# Mutations in a minibinder against a Halobellus phosphatase-domain protein

The target was the phosphotyrosine protein phosphatase I domain-containing protein from Halobellus.

Target sequence: MCVPTLSEFLTRVRSKSLTDLIRLAPQHAWTVLNRRAIAAYYWNDLHVTPFARTRRRHDAVQQLRSSQEVLFLCHGNICRSPFAERYARKELSSRGINTLNVSSAGFVDMNNPRSPRNAQSAAEAFDIDLTDHRSVKATDAIIEAADLIFLMDYRNYHNFTTHFPQAIDRMFLLRIFEPGSTMQLPDPNGNSSSVFDTVYADIAACIRSLIDEYESVISKDLT

Starting binder sequence: MENFTKEELKEIKKLFKEVQELHHKATIKQMKEFFKEHPELSEEEKAKYTKRGLADDKEFLKELKEIIKEFDGEDAIMLLQILIAYYKKILQ

The two are predicted to dock like this:
């Protein structure tokens, strides 16, 4: 008779799925379950609330009006966020926009701080050179310096809310700018060149949409 | 769908249709509340937000359809029932 709360449901699903998966293939099960639990949590926060994606997009665009420093953040700062940074910088420059600065960082120190070969190759299709990129771990100082922060996936979102809760009001998933069947820009690391090509095309589309919105709001302010 | 009994699938289809109807109504309600909160929006801007909000409504249903396949039938039914209760509360 009593419908459980969403919190009770997510707790039940996490516990049940983990138990079943541990019996079959514990290492694989843990990875899959953890991603599903994080996705279910942020799906509830970002999609289940009606009109939430549009509200979040509006909020991000309004904050862009007064922003000078935009940070792109992903797990390791070797694949997604370095491309996002350099593509955004190129697009801003090509449009003659000098009021917005971009940077990137990651949640972890990478053993190898360089972008993988597949990332470098995929970036070349966009005339972006990643060969001299070296990963940077996000610090409190880096987060404080950023006016707006864009994340790539739900795991990034979870890590952000855990490590930098003071900045939650100014962080967003980058995918809010490009409608699709998912709110995530998945991690291409360790995958084929075609996965990198797809993810980079999606990042580029999100950034073009973001900069289009920025142009629109600064144009209105000049009148 | 292959993860569900025949009885579970019938119930899931019924509940999914109800979620679809309630989410759409709740989207419209939340959109009207958003426009009240932002009286500075032009009619052109409101039309743009309406189009995006309705597109988001459709994308929610596509994503929900894929997510419920990740659960067994009992959990899929329970998730749909939670969503129905949530949207009914919004629509009160």
């Amino acid at each position: 008779m009593c419908v459980p709360t969403l919190s009770e449901f997510l707790t039940r699903v996490r516990s049940k799925s983990l138990t079943d998966l541990i019996r079959l293939a514990p290492q694989h099960a843990w990875t899959v379950l953890n991603r599903r639990a994080i996705a279910a949590y942020y799906w509830n926060d970002l999609h289940v609330t009606p009109f939430a994606r549009t509200r979040r997009r509006h909020d991000a665009v309004q904050q862009l009006r007064s922003s000078q420093e935009v940070l792109f953040l992903c797990h390791g700062n070797i694949c997604r966020s370095p491309f996002a940074e350099r593509y955004a910088r190129k697009e801003l420059s090509s449009r003659g926009i000098n009021t917005l600065n971009v940077s990137s960082a990651g949640f972890v120190d990478m053993n190898n701080p360089r972008s993988p070969r597949n990332a470098q190759s995929a970036a070349e299709a966009f005339d972006i050179d990643l060969t001299d990129h070296r990963s940077v771990k996000a610090t409190d100082a880096i987060i404080e310096a950023a006016d707006l922060i864009f994340l790539m996936d739900y795991r990034n979102y979870h890590n952000f809310t855990t490590h930098f809760p003071q900045a939650i009001d100014r962080m967003f998933l980058l995918r809010i700018f490009e409608p699709g069947s998912t709110m995530q820009l998945p991690d291409p690391n360790g995958n084929s060149s075609s996965v990198f090509d797809t993810v980079y095309a999606d990042i580029a589309a999100c950034i073009r949409s973001l900069i289009d919105e920025y142009e629109s709001v600064i144009s209105k302010d000049l009148t | 769908m292959e993860n569900f009994t025949k009885e579970e699938l019938k119930e899931i289809k019924k509940l999914f249709k109800e979620v679809q109807e309630l989410h759409h109504k709740a989207t419209i309600k939340q959109m009207k509340e958003f426009f009240k909160e932002h009286p500075e929006l032009s009619e052109e801007e409101k039309a743009k937000y309406t189009k995006r909000g309705l597109a988001d409504d459709k994308e929610f249903l596509k994503e929900l359809k894929e997510i419920i396949k990740e659960f067994d039938g009992e959990d899929a039914i329970m998730l749909l029932q939670i969503l129905i209760a949530y949207y009914k509360k919004i629509l009160q």

Every structure and every effect on binding described here was computed rather than measured.

## E63S and L79W

The first mutant combined E63S and L79W. Binder Glu63, on helix 2, lay against target Trp43 and His47 and hydrogen-bonded to the histidine, while Leu79, on helix 3, touched target Phe9. The double mutant was predicted to keep roughly the same affinity, and the starting design remained the parent.

The pose shifted. Ser63 still touched Trp43 and bonded to the backbone of target Ser181, while Trp79 met target Asn44. The binder gained contacts near the target's N-terminus but lost others, including its Arg52 salt bridge to target Glu213, so the changes may have cancelled.

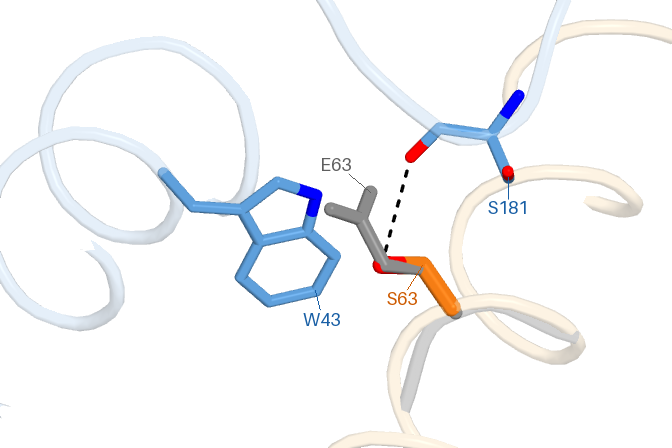
E63S with target Trp43 and Ser181, the old binder laid onto the new pose, showing the old side chain in gray, the new in orange and target residues in blue. In every panel, a dashed line is a polar contact in that particular model; a bond that most other predictions lack is treated as absent in the text.

## Y86I

Binder Tyr86, on helix 3, rested on target Val48 and hydrogen-bonded to Thr49. Given Y86I, the binder was expected to bind worse, and the mutation was dropped.

Ile86 met target Leu21 in a shifted pose, and binder Phe60 lost its own contact with Val48. Isoleucine has neither the reach nor the hydroxyl of tyrosine, which probably helped hold the binder in register.

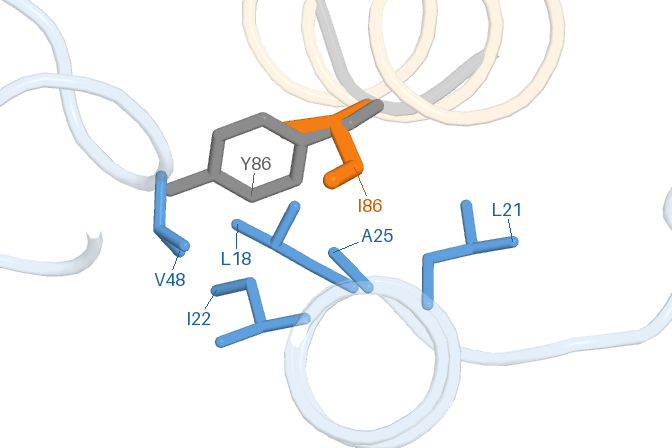
Y86I with target Leu18, Leu21, Ile22, Ala25 and Val48, the old binder laid onto the new pose.

## F34A

Binder Phe34, on helix 1, sat among target Phe51, Arg55 and His58. In the prediction, F34A seemed to hurt binding severely, so the parent stood.

The mutant could not be placed reliably on the target, leaving no new contacts to interpret. A phenyl ring can pack against both aromatic and arginine side chains, and a methyl group presumably left too much of that space empty.

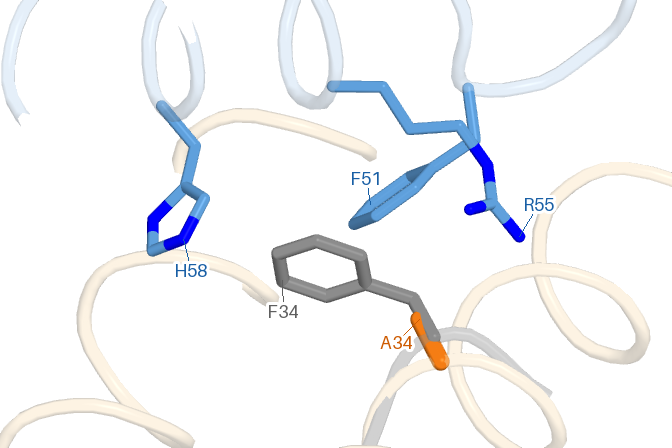
F34A with target Phe51, Arg55 and His58, the mutant laid onto the parent's pose.

## E59Q and I82A

E59Q changed a helix 2 glutamate that touched target Gly180, and I82A shortened a helix 3 isoleucine nestled against target Val3, Leu6 and Phe9. This mutant gained predicted affinity and became the parent.

Gln59 touched both Gly180 and Ser181 of the target, whereas Ala82 only grazed the stretch from Val3 to Leu6. Binder Leu83 now reached target Leu6, and binder Gln30 reached target Phe51. The smaller residue may have let helix 3 settle differently, or the neutral amide may have suited the target loop better. Neither mutation was tried alone, so the credit could not be divided.

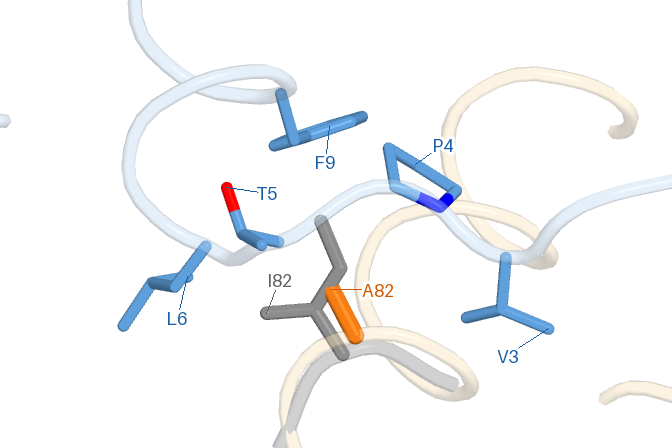
I82A with target Val3, Pro4, Thr5, Leu6 and Phe9.

## A26Y and D56E

Binder Ala26, on helix 1, touched target Pro50. Asp56, on helix 2, formed salt bridges with target Arg53 and Arg57 and bonded to the Gly180 backbone. With A26Y and D56E, the binder was expected to bind far worse, and neither was kept.

Tyr26 stayed on Pro50, but Glu56 exchanged the salt bridges for hydrogen bonds along the target backbone from Phe51 to Thr54. The bond from binder Tyr86 to target Thr49 also disappeared. The longer acid may have fitted the arginines poorly, although crowding by the new tyrosine could equally have contributed.

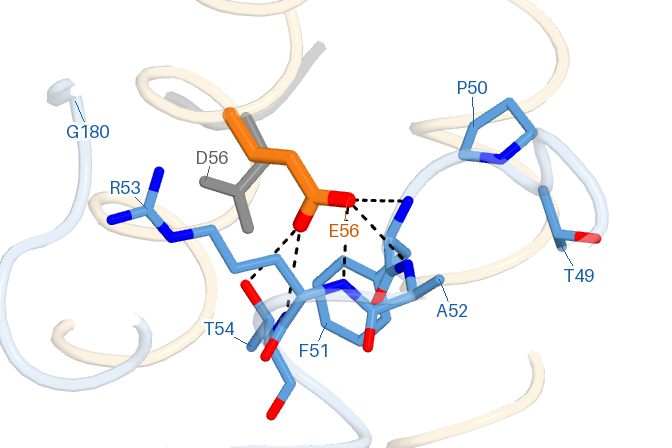
D56E with target Thr49 through Thr54 and Gly180.

## F34Y and E37D

F34Y added a hydroxyl to the binder ring lying among target Phe51, Arg55 and His58, while E37D shortened the helix 1 acid that paired with Arg55. Together they appeared to hurt modelled binding and were discarded.

Tyr34 kept the packing and hydrogen-bonded to His58, but binder Tyr49 lost its bond to that histidine, and Asp37 made no lasting contact. The missing salt bridge and competition for His58 were both plausible causes, and this mutant could not separate them.

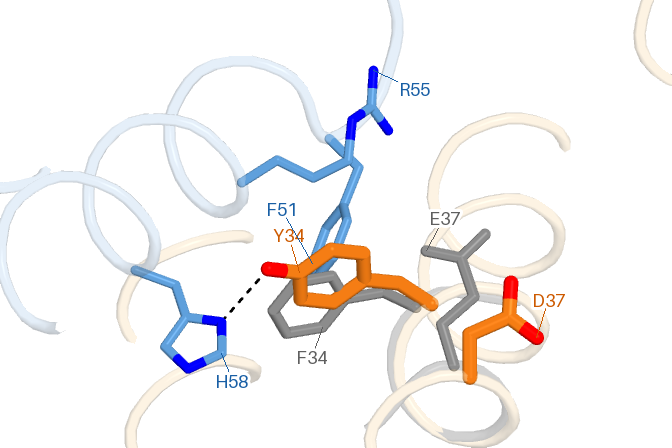
F34Y and E37D with target Phe51, Arg55 and His58.

## M31L

Binder Met31, on helix 1, leaned against target Phe51. The M31L mutant lost predicted affinity and was set aside.

Leu31 touched the same ring, so the contacts did not explain the loss. Flexible methionine may simply have followed the aromatic surface better than branched leucine.

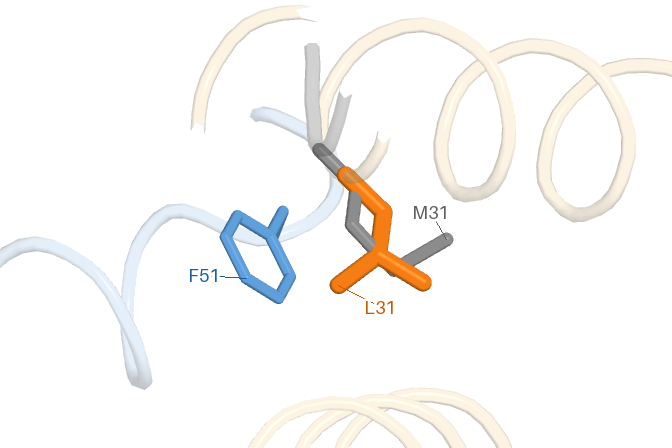
M31L with target Phe51.

## F71L

Binder Phe71, in the loop between helices 2 and 3, contacted target Phe9 and Val13. Given F71L, the binder was expected to bind much as before, and the parent was retained.

Leu71 only brushed Phe9, while binder Glu74 gained a salt bridge to target Arg12. Either that compensated or the ring had contributed little.

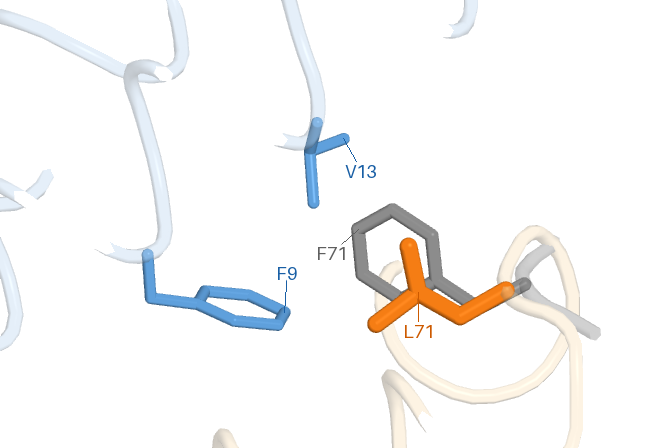
F71L with target Phe9 and Val13.

## E33Y

Binder Glu33, on helix 1, made only glancing contact with target Arg55. E33Y seemed to weaken computed binding and was not carried forward.

Tyr33 was just as marginal a partner for Arg55. Farther away, target Trp43 lost its contacts with binder Glu63 and gained one with Leu83. The local contacts offered no explanation, though an acid near an arginine can attract it without forming a salt bridge.

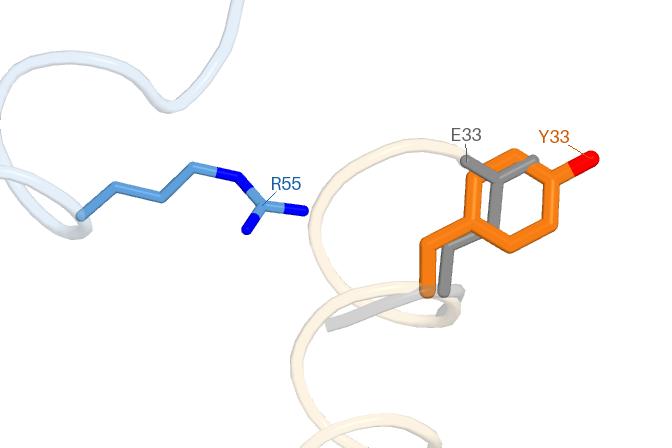
E33Y with target Arg55.

## Q30W

Binder Gln30, on helix 1, lay over target Pro50 and Phe51 and hydrogen-bonded to Arg55 through both its backbone and its side chain. The Q30W mutant was predicted to lose affinity, so the glutamine stayed.

Trp30 touched target Thr49 and Pro50 but gave up Phe51 and the bonds to Arg55. The larger nonpolar surface apparently could not replace a well-placed polar group.

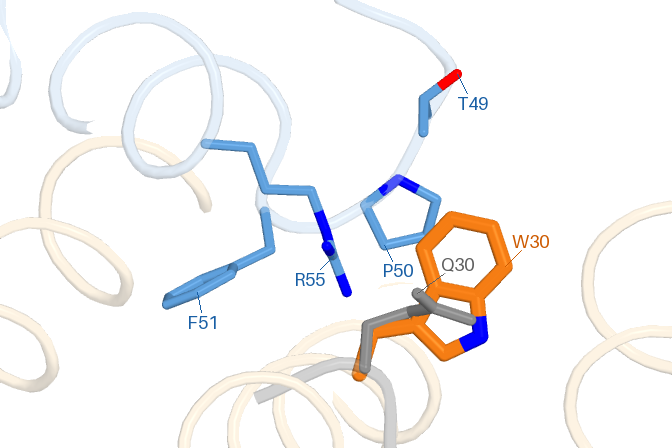
Q30W with target Thr49, Pro50, Phe51 and Arg55.

## Y87V

Binder Tyr87, on helix 3, covered target Val48 and Pro50 and bonded to the Val48 backbone. With Y87V, the binder was expected to bind about as well, and the parent was unchanged.

Val87 had no stable partner, but binder His23 now bonded to the Val48 backbone and touched Pro50. That replacement probably explained how such an engaged tyrosine could be spared.

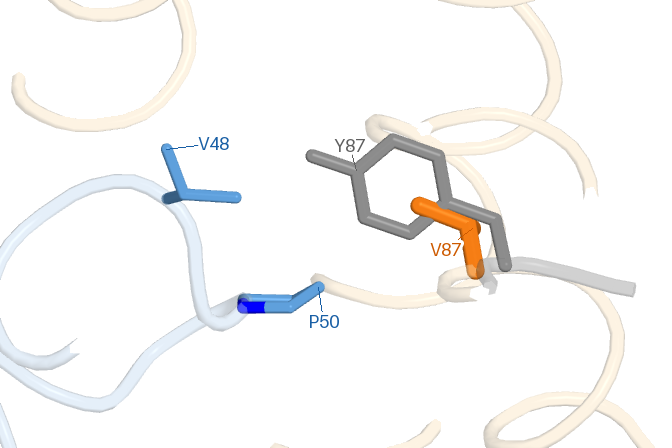
Y87V with target Val48 and Pro50.

## R52Y

Binder Arg52, on helix 2, touched target Pro179 and paired with Glu213, while lying close to the like charge of target Arg57. R52Y seemed to help predicted binding, and this mutant became the parent.

Tyr52 kept the Pro179 contact, lay against Arg57 and hydrogen-bonded to it. Elsewhere, binder Glu74 picked up target Arg12. Turning a repulsive neighbor into a partner likely outweighed the lost salt bridge to Glu213.

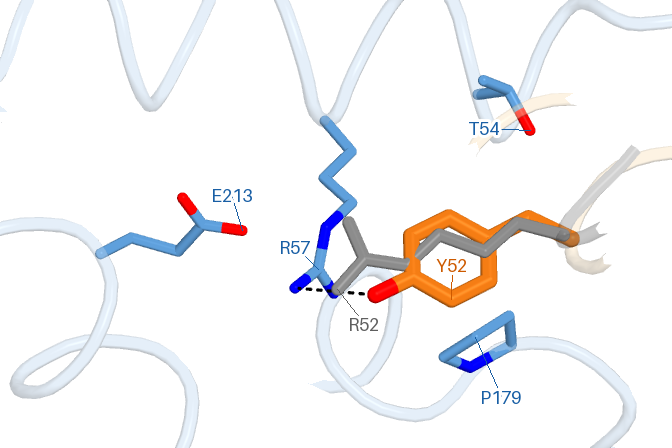
R52Y with target Thr54, Arg57, Pro179 and Glu213.

## D72N

Binder Asp72, in the loop before helix 3, formed a salt bridge with target Lys16. The D72N mutant roughly kept its predicted affinity and did not replace the parent.

Asn72 had no persistent contact, and binder Phe71 and Glu74 also let go of the target. Meanwhile binder Glu70 paired with target Arg36, suggesting that this edge of the interface could trade contacts at little cost.

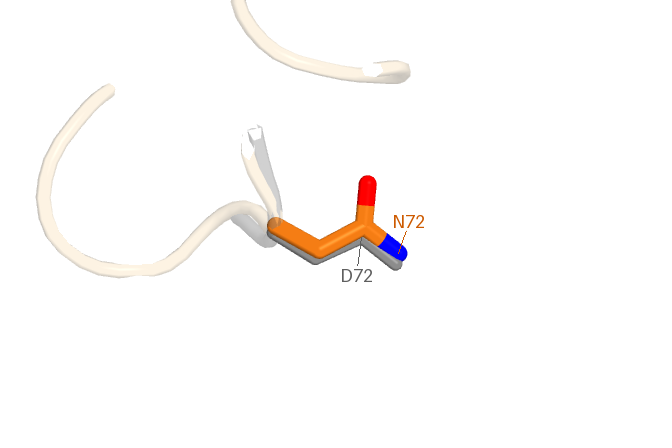
D72N, the old binder laid onto the new pose, with no target residue near enough to draw.

## F71M and D75E

Binder Phe71 rested on target Phe9 and Val13, while Asp75, on helix 3, touched Phe9 and formed salt bridges with target Arg12 and Lys16. Given F71M and D75E, the binder was expected to bind about the same, and neither was adopted.

Neither new side chain held a steady contact, and the salt bridges from binder Asp72 and Glu74 went too. New contacts from binder Gln30 and Tyr86 to target Val3, Pro4 and Thr5 may have made up the difference.

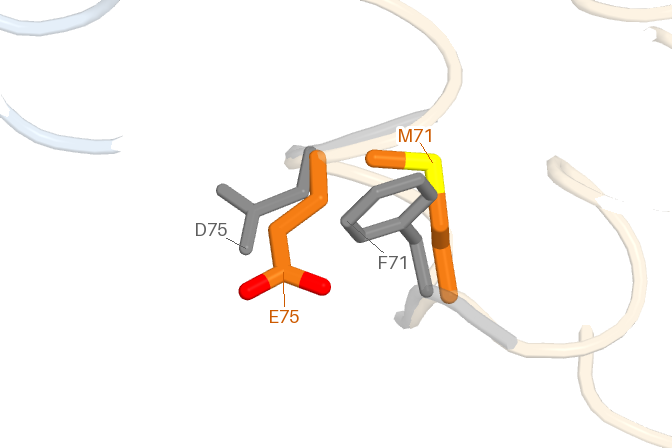
F71M and D75E, the old binder laid onto the new pose, with no target residue within drawing range.

## F71Y

F71Y put a hydroxyl on the binder ring that met target Phe9 and Val13. It seemed not to matter for predicted binding, and the parent was kept.

Tyr71 found no consistent partner, and binder Asp75 and Gln81 lost their packing against target Phe9 and Val3, respectively. Together with the leucine and methionine mutants, this suggested that position 71 carried little of the interface.

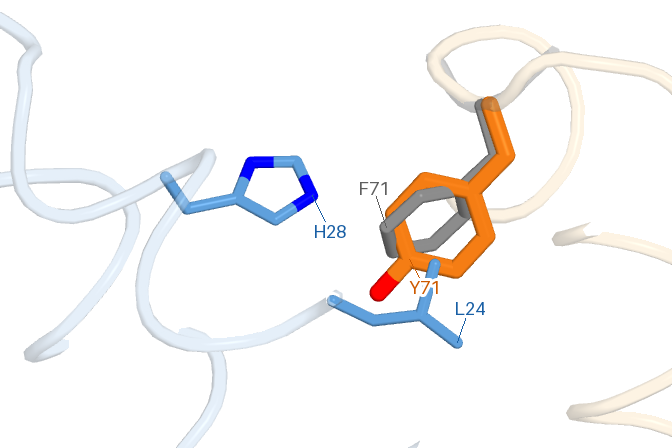
F71Y with target Leu24 and His28, the old binder laid onto the new pose.

## The design with R52Y, E59Q and I82A

The best design carried R52Y, E59Q and I82A. It was predicted to bind far better than the starting binder, and its interface was modelled with confidence.

Final binder sequence: MENFTKEELKEIKKLFKEVQELHHKATIKQMKEFFKEHPELSEEEKAKYTKYGLADDKQFLKELKEIIKEFDGEDAIMLLQALIAYYKKILQ

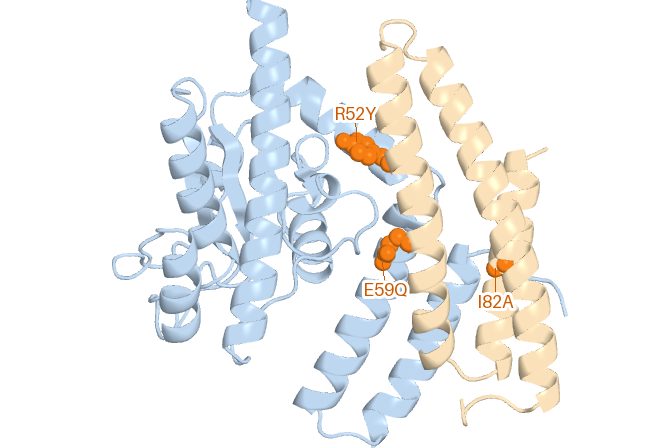
The whole final complex, with the target in pale blue, the binder in pale orange and the side chains changed by R52Y, E59Q and I82A as orange spheres.

## What the predictions favored

The predictions favored a close fit to the target stretch from Val48 to His58. On binder helix 1, that meant a phenyl ring at 34, a hydrogen-bonding glutamine at 30, methionine over leucine at 31 and glutamate over tyrosine at 33. A small residue at 26, a long acid at 37 and a short acid at 56 also looked worth keeping, though each was changed only in a double mutant.

Beside target Arg57, binder position 52 did better with a neutral, hydrogen-bonding aromatic than with a positive charge. Position 86 favored a tyrosine able to reach target Thr49, and glutamine at 59 with alanine at 82 was favored as a pair. Binder positions 63, 71, 72, 75, 79 and 87 tolerated the mutations tried but gained nothing from them.

The predictions argued against stripping the ring from binder position 34 or 86, adding bulky aromatics along the contact face of helix 1, and giving up polar contacts to target Arg53, Arg55 and Arg57.